# An antibody on the helical face of a LuxR-type domain

The surface this antibody covered was mostly helical, with a row of charged and polar side chains running beside a largely hydrophobic patch. It belonged to an HTH luxR-type domain-containing protein from Rhizobiaceae.

Target sequence: MSSENDLSPLPALTEIEKRCLELAANGRTPADIVLETDIAMTRVTDAICSAIEKLGARNITGAITRAARLRLI

Starting antibody Fv: VH: QVQLVQSGAEVKKPGASVKVSCKASGYTLTDDYMHWVRQAPGQGLEWMGRILVSAGHTKYAPRLQDRVTMTRDTSTSTVYMELSSLRSEDTAVYYCARDSHSEDFYWGQGTTVTVSS VL: DVVMTQSPLSLPVTLGQPASISCKSSQSSTNPWIMIYVNWFQQRPGQSPRRLIYWISNRDSGVPDRFSGSGSGTDFTLKISRVEAEDVGVYYCMQMKGMTATFGQGTRLEIK

The two are predicted to dock like this:
Amino acid sequence: MSSENDLSPLPALTEIEKRCLELAANGRTPADIVLETDIAMTRVTDAICSAIEKLGARNITGAITRAARLRLI
Amino acid sequence: QVQLVQSGAEVKKPGASVKVSCKASGYTLTDDYMHWVRQAPGQGLEWMGRILVSAGHTKYAPRLQDRVTMTRDTSTSTVYMELSSLRSEDTAVYYCARDSHSEDFYWGQGTTVTVSS
Amino acid sequence: DVVMTQSPLSLPVTLGQPASISCKSSQSSTNPWIMIYVNWFQQRPGQSPRRLIYWISNRDSGVPDRFSGSGSGTDFTLKISRVEAEDVGVYYCMQMKGMTATFGQGTRLEIK
């Protein structure tokens, strides 16, 4: 069962997860996200890990691609 | 006042299964990780795995992945850990521990599971 | 696959003296999106573990300031500036990576 193709049910991303993925999609690093938002690094890191898992992706690039295709970001 | 209340002690024979519950009360979280950690008598802590409560997604310690299953029931704010094909080496105190994105890390009271004869 | 190595495994300390516990990870992270960090836990006899330190150096609420954590890369340290009788117990480091955990072996702190 490949996690990359598991879409059932539709992933429910939190607002922080969406925001972190959107900023990462626009070339921001974790440090950039912390500076541009009032989100602590621990929460940024946890949000990215959780988003990758929810989307069934292998890495952040895959998570961004999957989220964009699903119109989640 | 977050509390994690675990089910009571269990005595099992080798080859059986055990299912331990962990109920969160006083608080409902949609994005928590619940970890399971065990401790054999006189030994250290061993991480068994965790479940992302909102999505039901799991990751298990490689040594245990063939025998452990973690599930949740969001309607009762309860998570479960089931360990099959029990051996005497599985005698331990089993803890659930709530991880709320690095803000909180609280432990249940522990559940003693004894596997003998 | 991460291994956390604690030292010493047994730490007899004279009351009022400092104590230091070391923890070393078998690997570090090169992925800026997957941070590796260390928490420290105390387990008093007959009790559930209690978090002392999160994210390397942050004291949890209610933890006395005689406890401090530090470290970088693969090397992390918990220090107790003046050991008190209530500090007897076993101390664990725990590495977090991608919301998976690995414990060190534990360090038994005793008053000699």
């Amino acid at each position: 069962m490949s996690s990359e193709n598991d879409l059932s049910p539709l992933p429910a991303l939190t607002e922080i997860e969406k925001r972190c993925l959107e900023l990462a999609a626009n070339g921001r690093t974790p440090a950039d996200i912390v500076l541009e938002t009032d989100i602590a690094m621990t929460r940024v890191t946890d949000a990215i890990c959780s988003a990758i898992e929810k989307l069934g992706a292998r890495n952040i690039t895959g998570a961004i691609t999957r989220a964009a295709r699903l119109r989640l970001i | 006042q977050v509390q994690l209340v675990q089910s009571g002690a269990e005595v099992k024979k080798p080859g059986a299964s055990v299912k331990v519950s962990c109920k969160a009360s006083g608080y409902t979280l949609t994005d928590d990780y619940m970890h399971w950690v065990r401790q054999a008598p006189g030994q250290g802590l061993e991480w068994m795995g965790r479940i992302l409560v909102s999505a039901g997604h799991t990751k298990y310690a490689p040594r245990l992945q063939d025998r452990v299953t973690m599930t949740r029931d969001t309607s009762t704010s309860t998570v479960y850990m089931e360990l099959s094909s029990l051996r005497s080496e599985d005698t331990a105190v089993y803890y659930c521990a709530r991880d709320s994105h690095s803000e909180d890390f609280y432990w249940g009271q522990g559940t003693t599971v004894t596997v003998s004869s | 696959d991460v291994v956390m190595t604690q030292s010493p495994l047994s730490l007899p300390v004279t009351l009022g003296q400092p104590a230091s516990i070391s923890c070393k990870s078998s690997q570090s992270s090169t992925n800026p999106w997957i941070m590796i960090y260390v928490n420290w836990f105390q387990q008093r006899p007959g009790q559930s573990p209690r978090r002392l330190i999160y994210w390397i150096s942050n004291r949890d609420s209610g933890v006395p300031d005689r406890f401090s954590g530090s470290g970088s890369g693969t090397d992390f340290t918990l220090k107790i500036s003046r050991v008190e009788a209530e500090d007897v117990g076993v101390y664990y480091c725990m590495q977090m990576k991608g919301m998976t955990a690995t414990f060190g072996q534990g360090t038994r702190l005793e008053i000699k």

Every structure and outcome here was computed, and none was measured. Binder residues carry a VH or VL label and are numbered sequentially along each chain, without an antibody numbering scheme. Each variant was made from the current lead and compared with it.

## The loops around target Glu53 and Lys54

The first variant put aspartate in place of both VH Tyr33 and VH Ser54. The tyrosine had grazed target Ser50 and Glu53, and the serine had grazed target Lys54. Computed scoring placed the pair below the starting design, which remained the lead. No reliable bound arrangement emerged. Extra negative charge near target Glu53 may have been unwelcome, but neither substitution could be blamed alone.

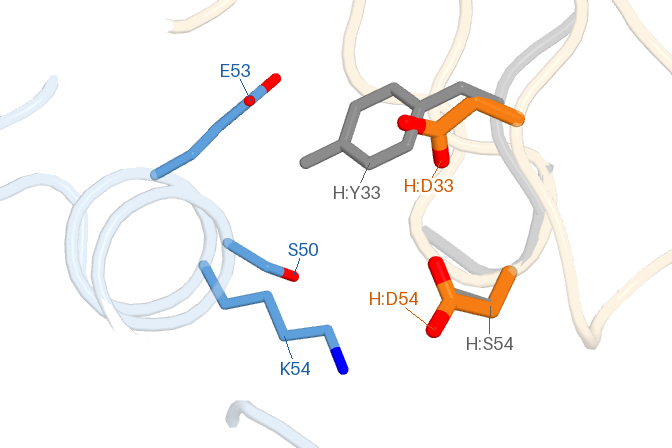
Aspartate in place of VH Tyr33 and VH Ser54, laid onto the earlier pose, with old side chains gray, new ones orange, and target Ser50, Glu53 and Lys54 blue. The close-ups each come from a single predicted structure, whose polar contacts are dashed; the discussion ignores those that don't recur across predictions.

Next came isoleucine in place of VH His57, a CDR-H2 residue lying against target Glu53 and Lys54. Predicted engagement of the target intensified, and this variant became the current lead. Isoleucine kept only the Glu53 contact, but VH Lys59 formed a salt bridge to that glutamate and VH Ala55 met target Pro11. The loop may have settled better as a whole, outweighing a new approach of like charges between VH Asp99 and target Asp46.

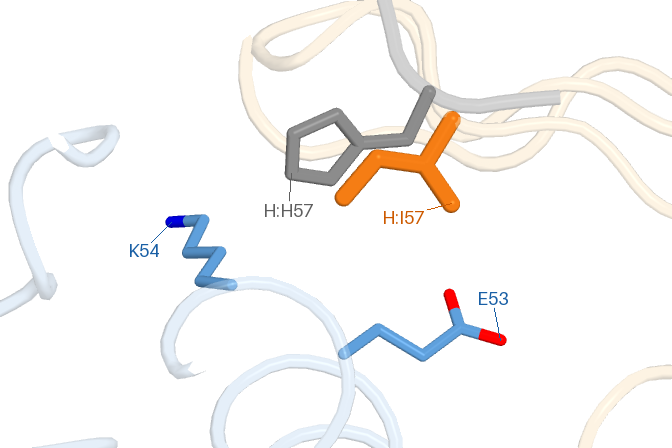
Isoleucine in place of VH His57, beside target Glu53 and Lys54.

Tyrosine in place of VH Leu52 was paired with methionine in place of VL Gly98. The leucine had rested on target Ser50 and Lys54, while the glycine just reached target Cys49. The pair appeared to impair modelled binding and was dropped. Tyrosine kept the leucine's contacts and added a hydrogen bond to target Glu17, and methionine settled against target Cys49. However, VH Asp31 left target Thr14 and VL Pro32 left target Pro30, suggesting that the added bulk unseated other parts of the interface.

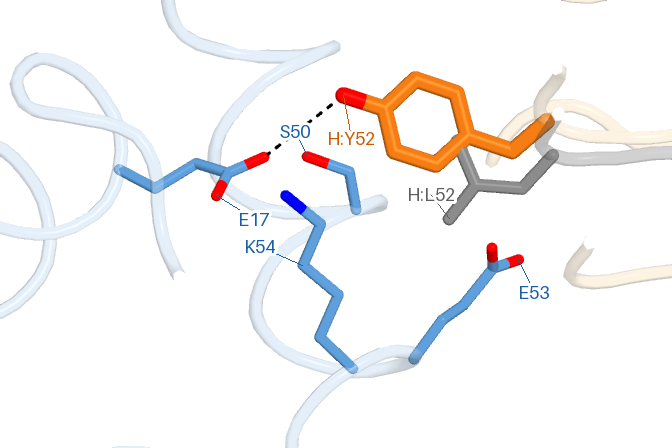
Tyrosine in place of VH Leu52, with target Glu17, Ser50, Glu53 and Lys54.

## CDR-L1 and CDR-H3

Asparagine was tried in place of VL Pro32, which had sat against target Pro30. Predicted binding came out about equal to that of the current lead, so proline stayed. Asparagine only skimmed target Pro30, while VH Ser102 gained a hydrogen bond to target Asp46, perhaps offsetting the looser fit.

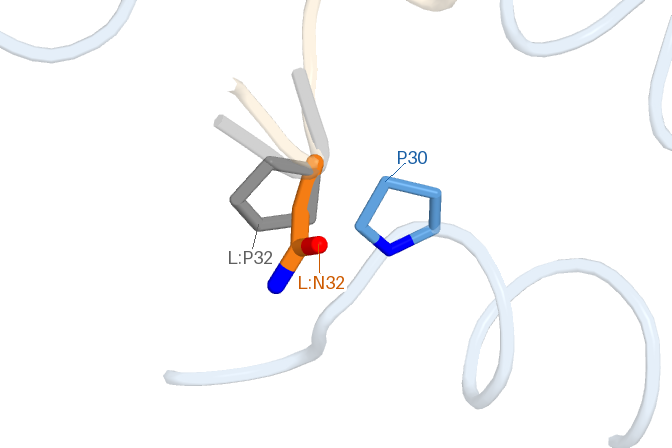
Asparagine in place of VL Pro32, next to target Pro30.

Another variant had leucine in place of VL Tyr37, which had made slight contact with target Asp46. It showed a loss in predicted affinity and was set aside. Leucine found no lasting target contact, and VH Asp99 no longer lay close to target Asp46. These small changes did not readily explain the loss, although the tyrosine may have supported neighbouring loops.

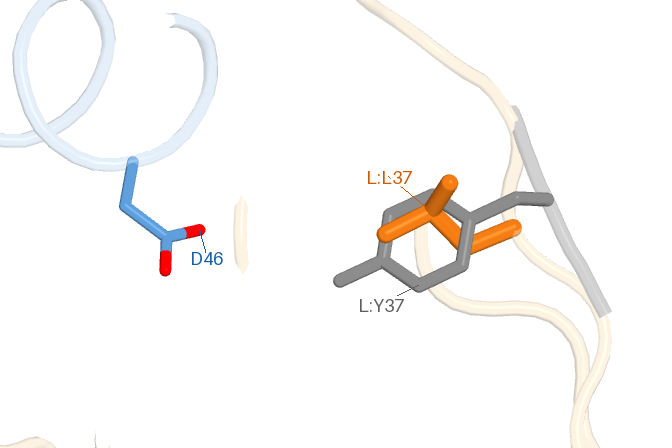
Leucine in place of VL Tyr37, near target Asp46.

In CDR-H3, glutamate went in place of VH Ser102. The serine had rested against target Thr42 and hydrogen-bonded to it, with a backbone hydrogen bond to target Asp46 as well. Once glutamate was in the sequence, expected affinity was higher, and the substitution was carried forward. Glutamate only brushed target Ala40, Thr42 and Arg43. VH Pro- and side-chain contacts aside, VH His101 gained contact with target Thr42, and VH Lys59 lost its salt bridge. Attraction to the positive target Arg43 was a plausible reason, though such light contacts left it uncertain.

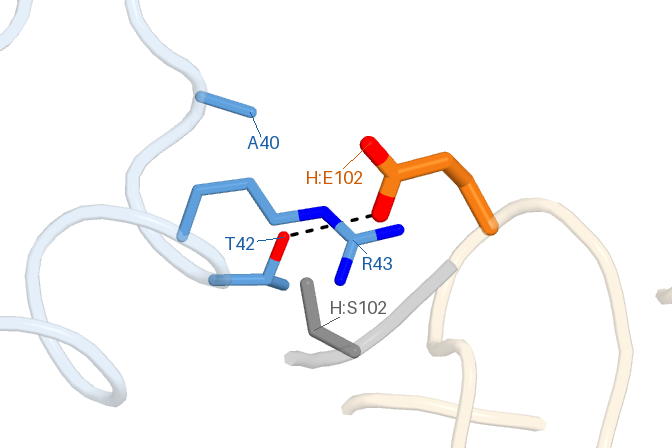
Glutamate in place of VH Ser102, near target Ala40, Thr42 and Arg43, with the old binder laid onto the new pose.

Two CDR-L1 substitutions followed: leucine in place of VL Pro32 and proline in place of VL Met35. In the current lead, the old residues made only glancing contact with target Pro30 and Thr45, respectively. Computed scoring put this variant above the current lead, and both substitutions were kept. Leucine fitted against target Pro30 and proline against target Thr45, which VL Trp55 now reached too. Closer nonpolar packing probably helped, but the two contributions could not be separated.

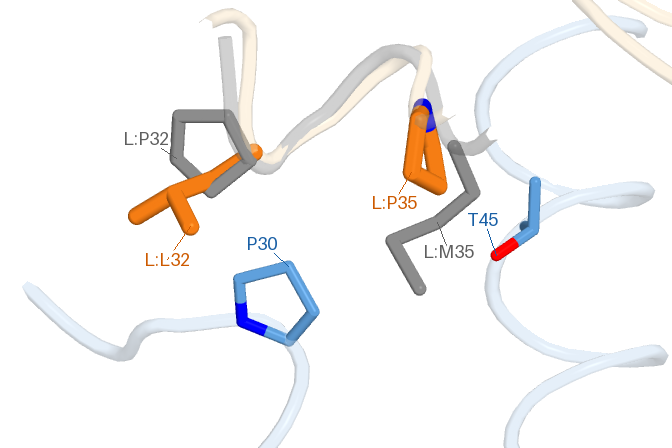
Leucine in place of VL Pro32 and proline in place of VL Met35, with target Pro30 and Thr45.

## Around target Thr42, Arg43 and Asp46

Tyrosine was tested in place of VH His101, which lay against target Thr42, Arg43 and Asp46 and hydrogen-bonded to the threonine and aspartate. Modelled engagement waned, and histidine stayed. Tyrosine still touched Thr42 and bonded to Asp46 on the target, but lost the Thr42 hydrogen bond, and neither it nor VH Glu102 rested against target Arg43. The larger ring seemed unable to reproduce histidine's geometry.

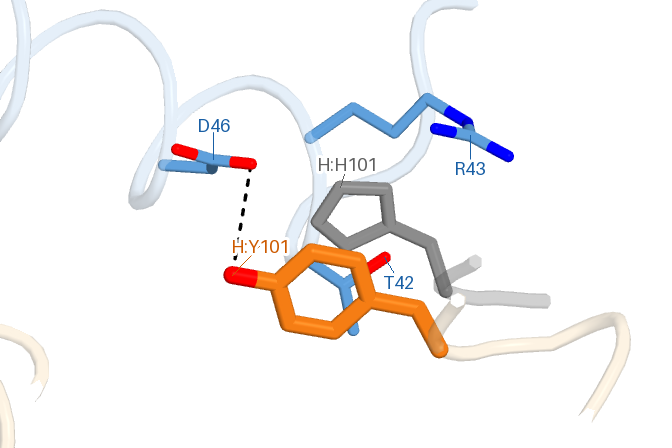
Tyrosine in place of VH His101, among target Thr42, Arg43 and Asp46.

Glutamate in place of VH His101 altered the same cluster of contacts. It appeared to impair predicted binding severely and was not kept. Glutamate merely grazed target Arg43, and VH Tyr33 lost its contacts with target Asp46 and Ser50. Replacing a hydrogen-bond partner of target Asp46 with another acid probably turned attraction into repulsion.

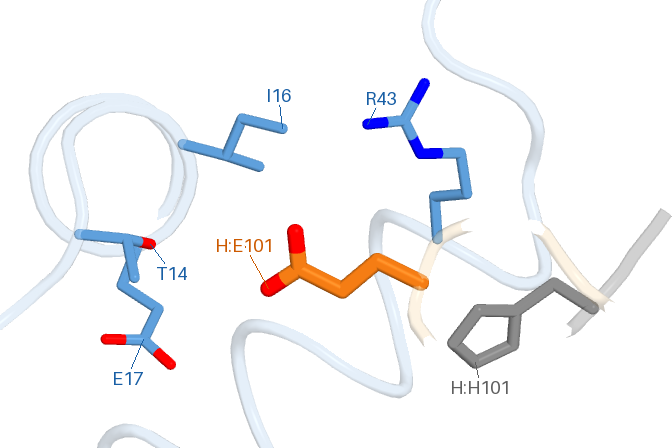
Glutamate in place of VH His101, with target Thr14, Ile16, Glu17 and Arg43, and the old binder laid onto the new pose.

Threonine in place of VH His101 was then combined with leucine in place of VL Trp33. Besides the histidine's polar contacts, this involved the tryptophan's seat among target Ala24, Arg28, Thr29, Pro30, Ile33, Ile48 and Ile60. Computed binding came out far weaker, leaving the current lead in place. The variant could not be placed on the target with confidence. Shrinking two well-connected side chains probably removed too much, though the share of each was unknown.

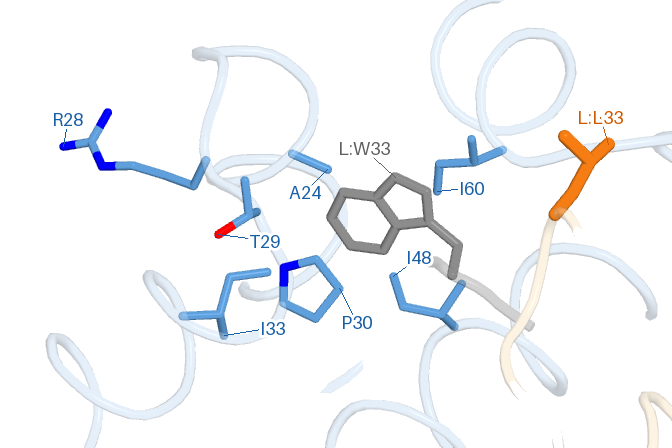
Leucine in place of VL Trp33, laid onto the earlier pose among target Ala24, Arg28, Thr29, Pro30, Ile33, Ile48 and Ile60.

In CDR-L3, lysine went in place of VL Met99, which had leaned on target Asp46 and Cys49. The variant showed parity in predicted affinity with the current lead, and methionine was retained. Lysine preserved both contacts and added a salt bridge to target Asp46, while VH Lys59 regained its bridge to target Glu53. Those gains may have been cancelled because VH Tyr33 lost several contacts and VH Asp99 again approached target Asp46.

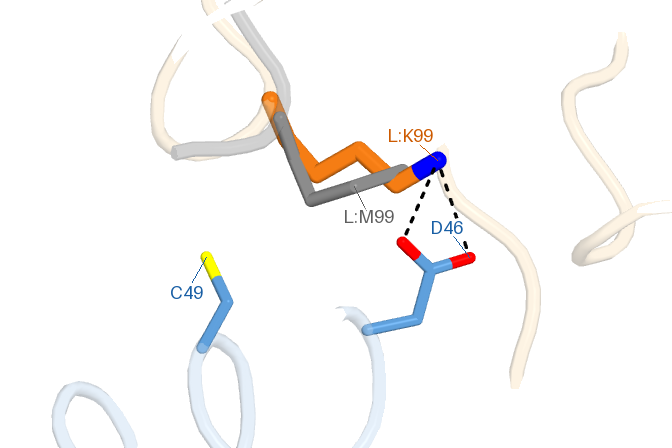
Lysine in place of VL Met99, beside target Asp46 and Cys49.

## Along the helix from target Thr42 to Lys54

Lysine was also tried in place of VH Arg50, the salt-bridge partner of target Glu53. Once it was in the sequence, expected affinity was much lower, so arginine stayed. Lysine held no consistent target contact, and VH Tyr33 lost its hydrogen bonds to target Ser50 and Glu53. New contacts from VH Ser100 and VL Met99 evidently did not compensate. The site seemed to need arginine's reach and broad hydrogen-bonding tip as well as its charge.

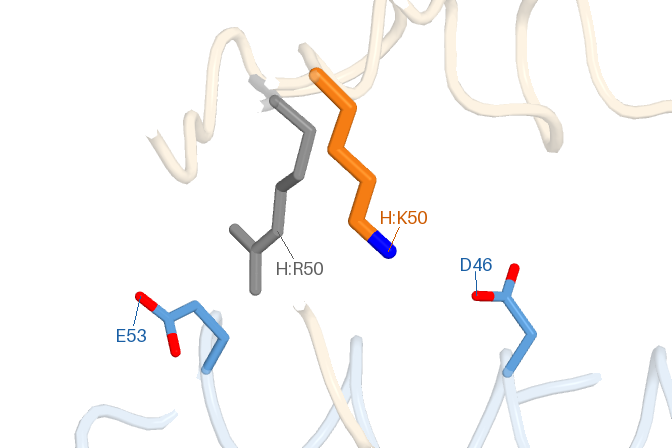
Lysine in place of VH Arg50, with target Asp46 and Glu53.

Histidine in place of VH Ile57 came together with isoleucine in place of VL Gly98. The old isoleucine had lain against target Glu53, and the glycine had skimmed target Cys49. Computed scoring placed the pair far below the current lead, and neither was adopted. Histidine again met target Glu53 and Lys54, while the new isoleucine hardly reached target Cys49. VL Ile34 gained contact with that cysteine, but VH Tyr33 and VH Leu52 lost interactions with target Ser50. Undoing the earlier favourable substitution likely contributed, and bulk at VL position 98 may have added to the cost.

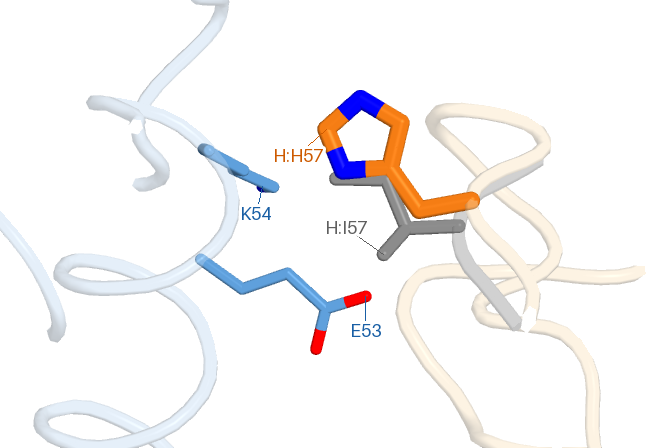
Histidine in place of VH Ile57, beside target Glu53 and Lys54.

Another pair put serine in place of VH Glu102 and valine in place of VL Ile34. By now the glutamate rested against target Arg43 in a salt bridge, while the isoleucine lightly touched target Ile52. Predicted engagement waned, and the current lead stood. Serine recovered contacts with target Thr42 and Asp46, but VH His101 lost its hold on that threonine, and valine made no stable contact. Losing the salt bridge was a likely cause, consistent with the earlier result at VH position 102, although valine could also have mattered.

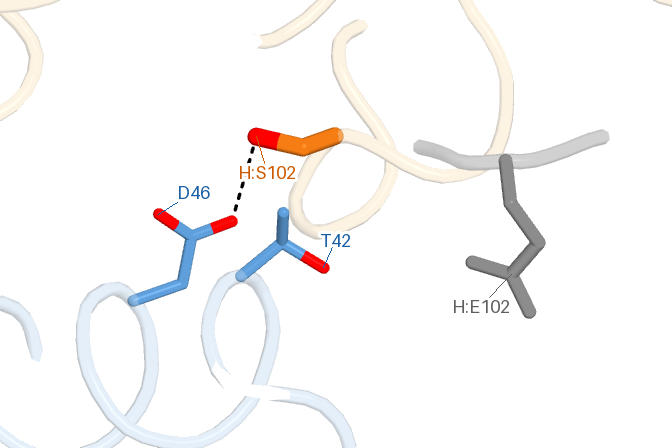
Serine in place of VH Glu102, near target Thr42 and Asp46, with the old binder laid onto the new pose.

## The aromatic residues of CDR-H1 and CDR-L1

Histidine went in place of VH Tyr33, which covered target Asp46 and Ser50 and hydrogen-bonded to target Glu53 and the Ser50 backbone. This appeared to have little effect on modelled binding, and tyrosine stayed. Histidine formed hydrogen bonds to target Asp46 and Ser50, VH Ser100 gained a backbone hydrogen bond to target Arg43, and VH Glu102 met target Ala40. One polar ring seemed able to stand in for another.

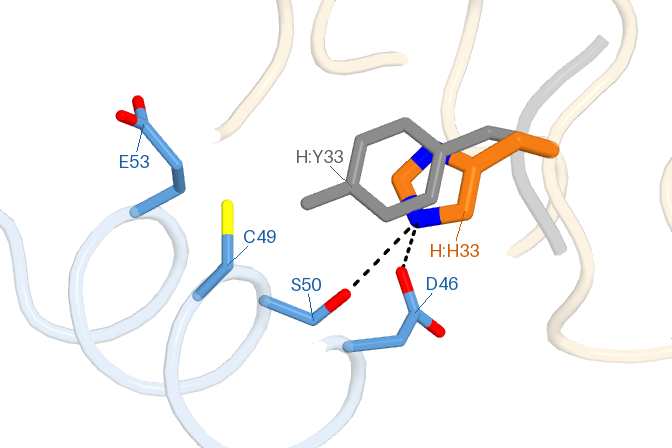
Histidine in place of VH Tyr33, with target Asp46, Cys49, Ser50 and Glu53.

Isoleucine was tested in place of VL Trp33, whose ring spanned the pocket around target Ala24, Pro30, Ile33, Ile48 and Ile60. Predicted binding came out far weaker, and tryptophan was kept. Isoleucine reached only target Ile60, while VL Leu32 left target Pro30 and VH Glu102 lost its salt bridge. A hydrophobic side chain was apparently insufficient without the breadth to fill the pocket.

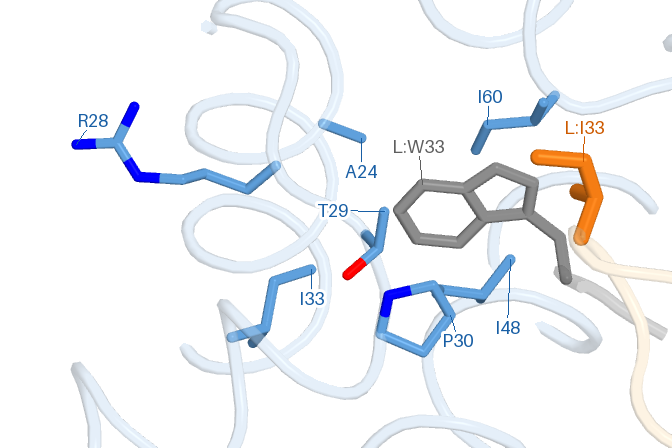
Isoleucine in place of VL Trp33, among target Ala24, Arg28, Thr29, Pro30, Ile33, Ile48 and Ile60.

## The whole interface

The best design carried isoleucine in place of VH His57, glutamate in place of VH Ser102, leucine in place of VL Pro32 and proline in place of VL Met35. It ranked far above the start in predicted binding, and its interface was modelled with confidence.

Final sequence: VH: QVQLVQSGAEVKKPGASVKVSCKASGYTLTDDYMHWVRQAPGQGLEWMGRILVSAGITKYAPRLQDRVTMTRDTSTSTVYMELSSLRSEDTAVYYCARDSHEEDFYWGQGTTVTVSS VL: DVVMTQSPLSLPVTLGQPASISCKSSQSSTNLWIPIYVNWFQQRPGQSPRRLIYWISNRDSGVPDRFSGSGSGTDFTLKISRVEAEDVGVYYCMQMKGMTATFGQGTRLEIK

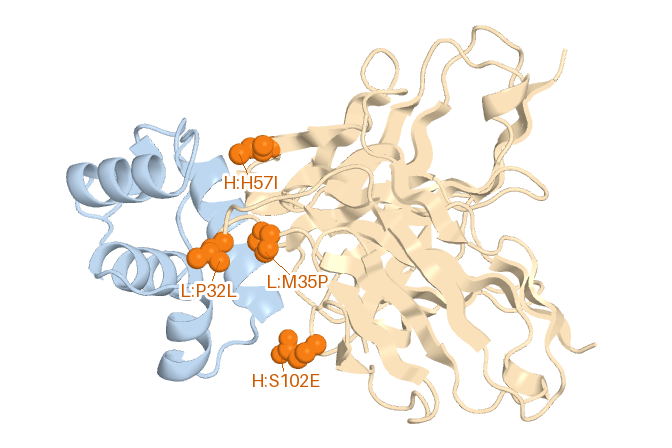
The whole final complex, with the target pale blue, the binder pale orange and side chains that differ from the start as orange spheres.

The predictions favoured three anchors: tryptophan at VL 33 to fill the hydrophobic pocket, histidine at VH 101 to bond with target Thr42 and Asp46, and arginine at VH 50 to reach target Glu53. Around these, they preferred glutamate at VH 102 near target Arg43, isoleucine at VH 57, tyrosine at VL 37, and the nonpolar pair of VL Leu32 and VL Pro35. They accepted either tyrosine or histidine at VH 33, and methionine or lysine at VL 99.

The predictions argued against a smaller side chain in the tryptophan pocket, an acid or a larger ring at VH 101, and lysine at VH 50. On the less direct evidence of paired substitutions, they also discouraged added bulk at VH 52 and VL 98, and aspartates at VH 33 and VH 54.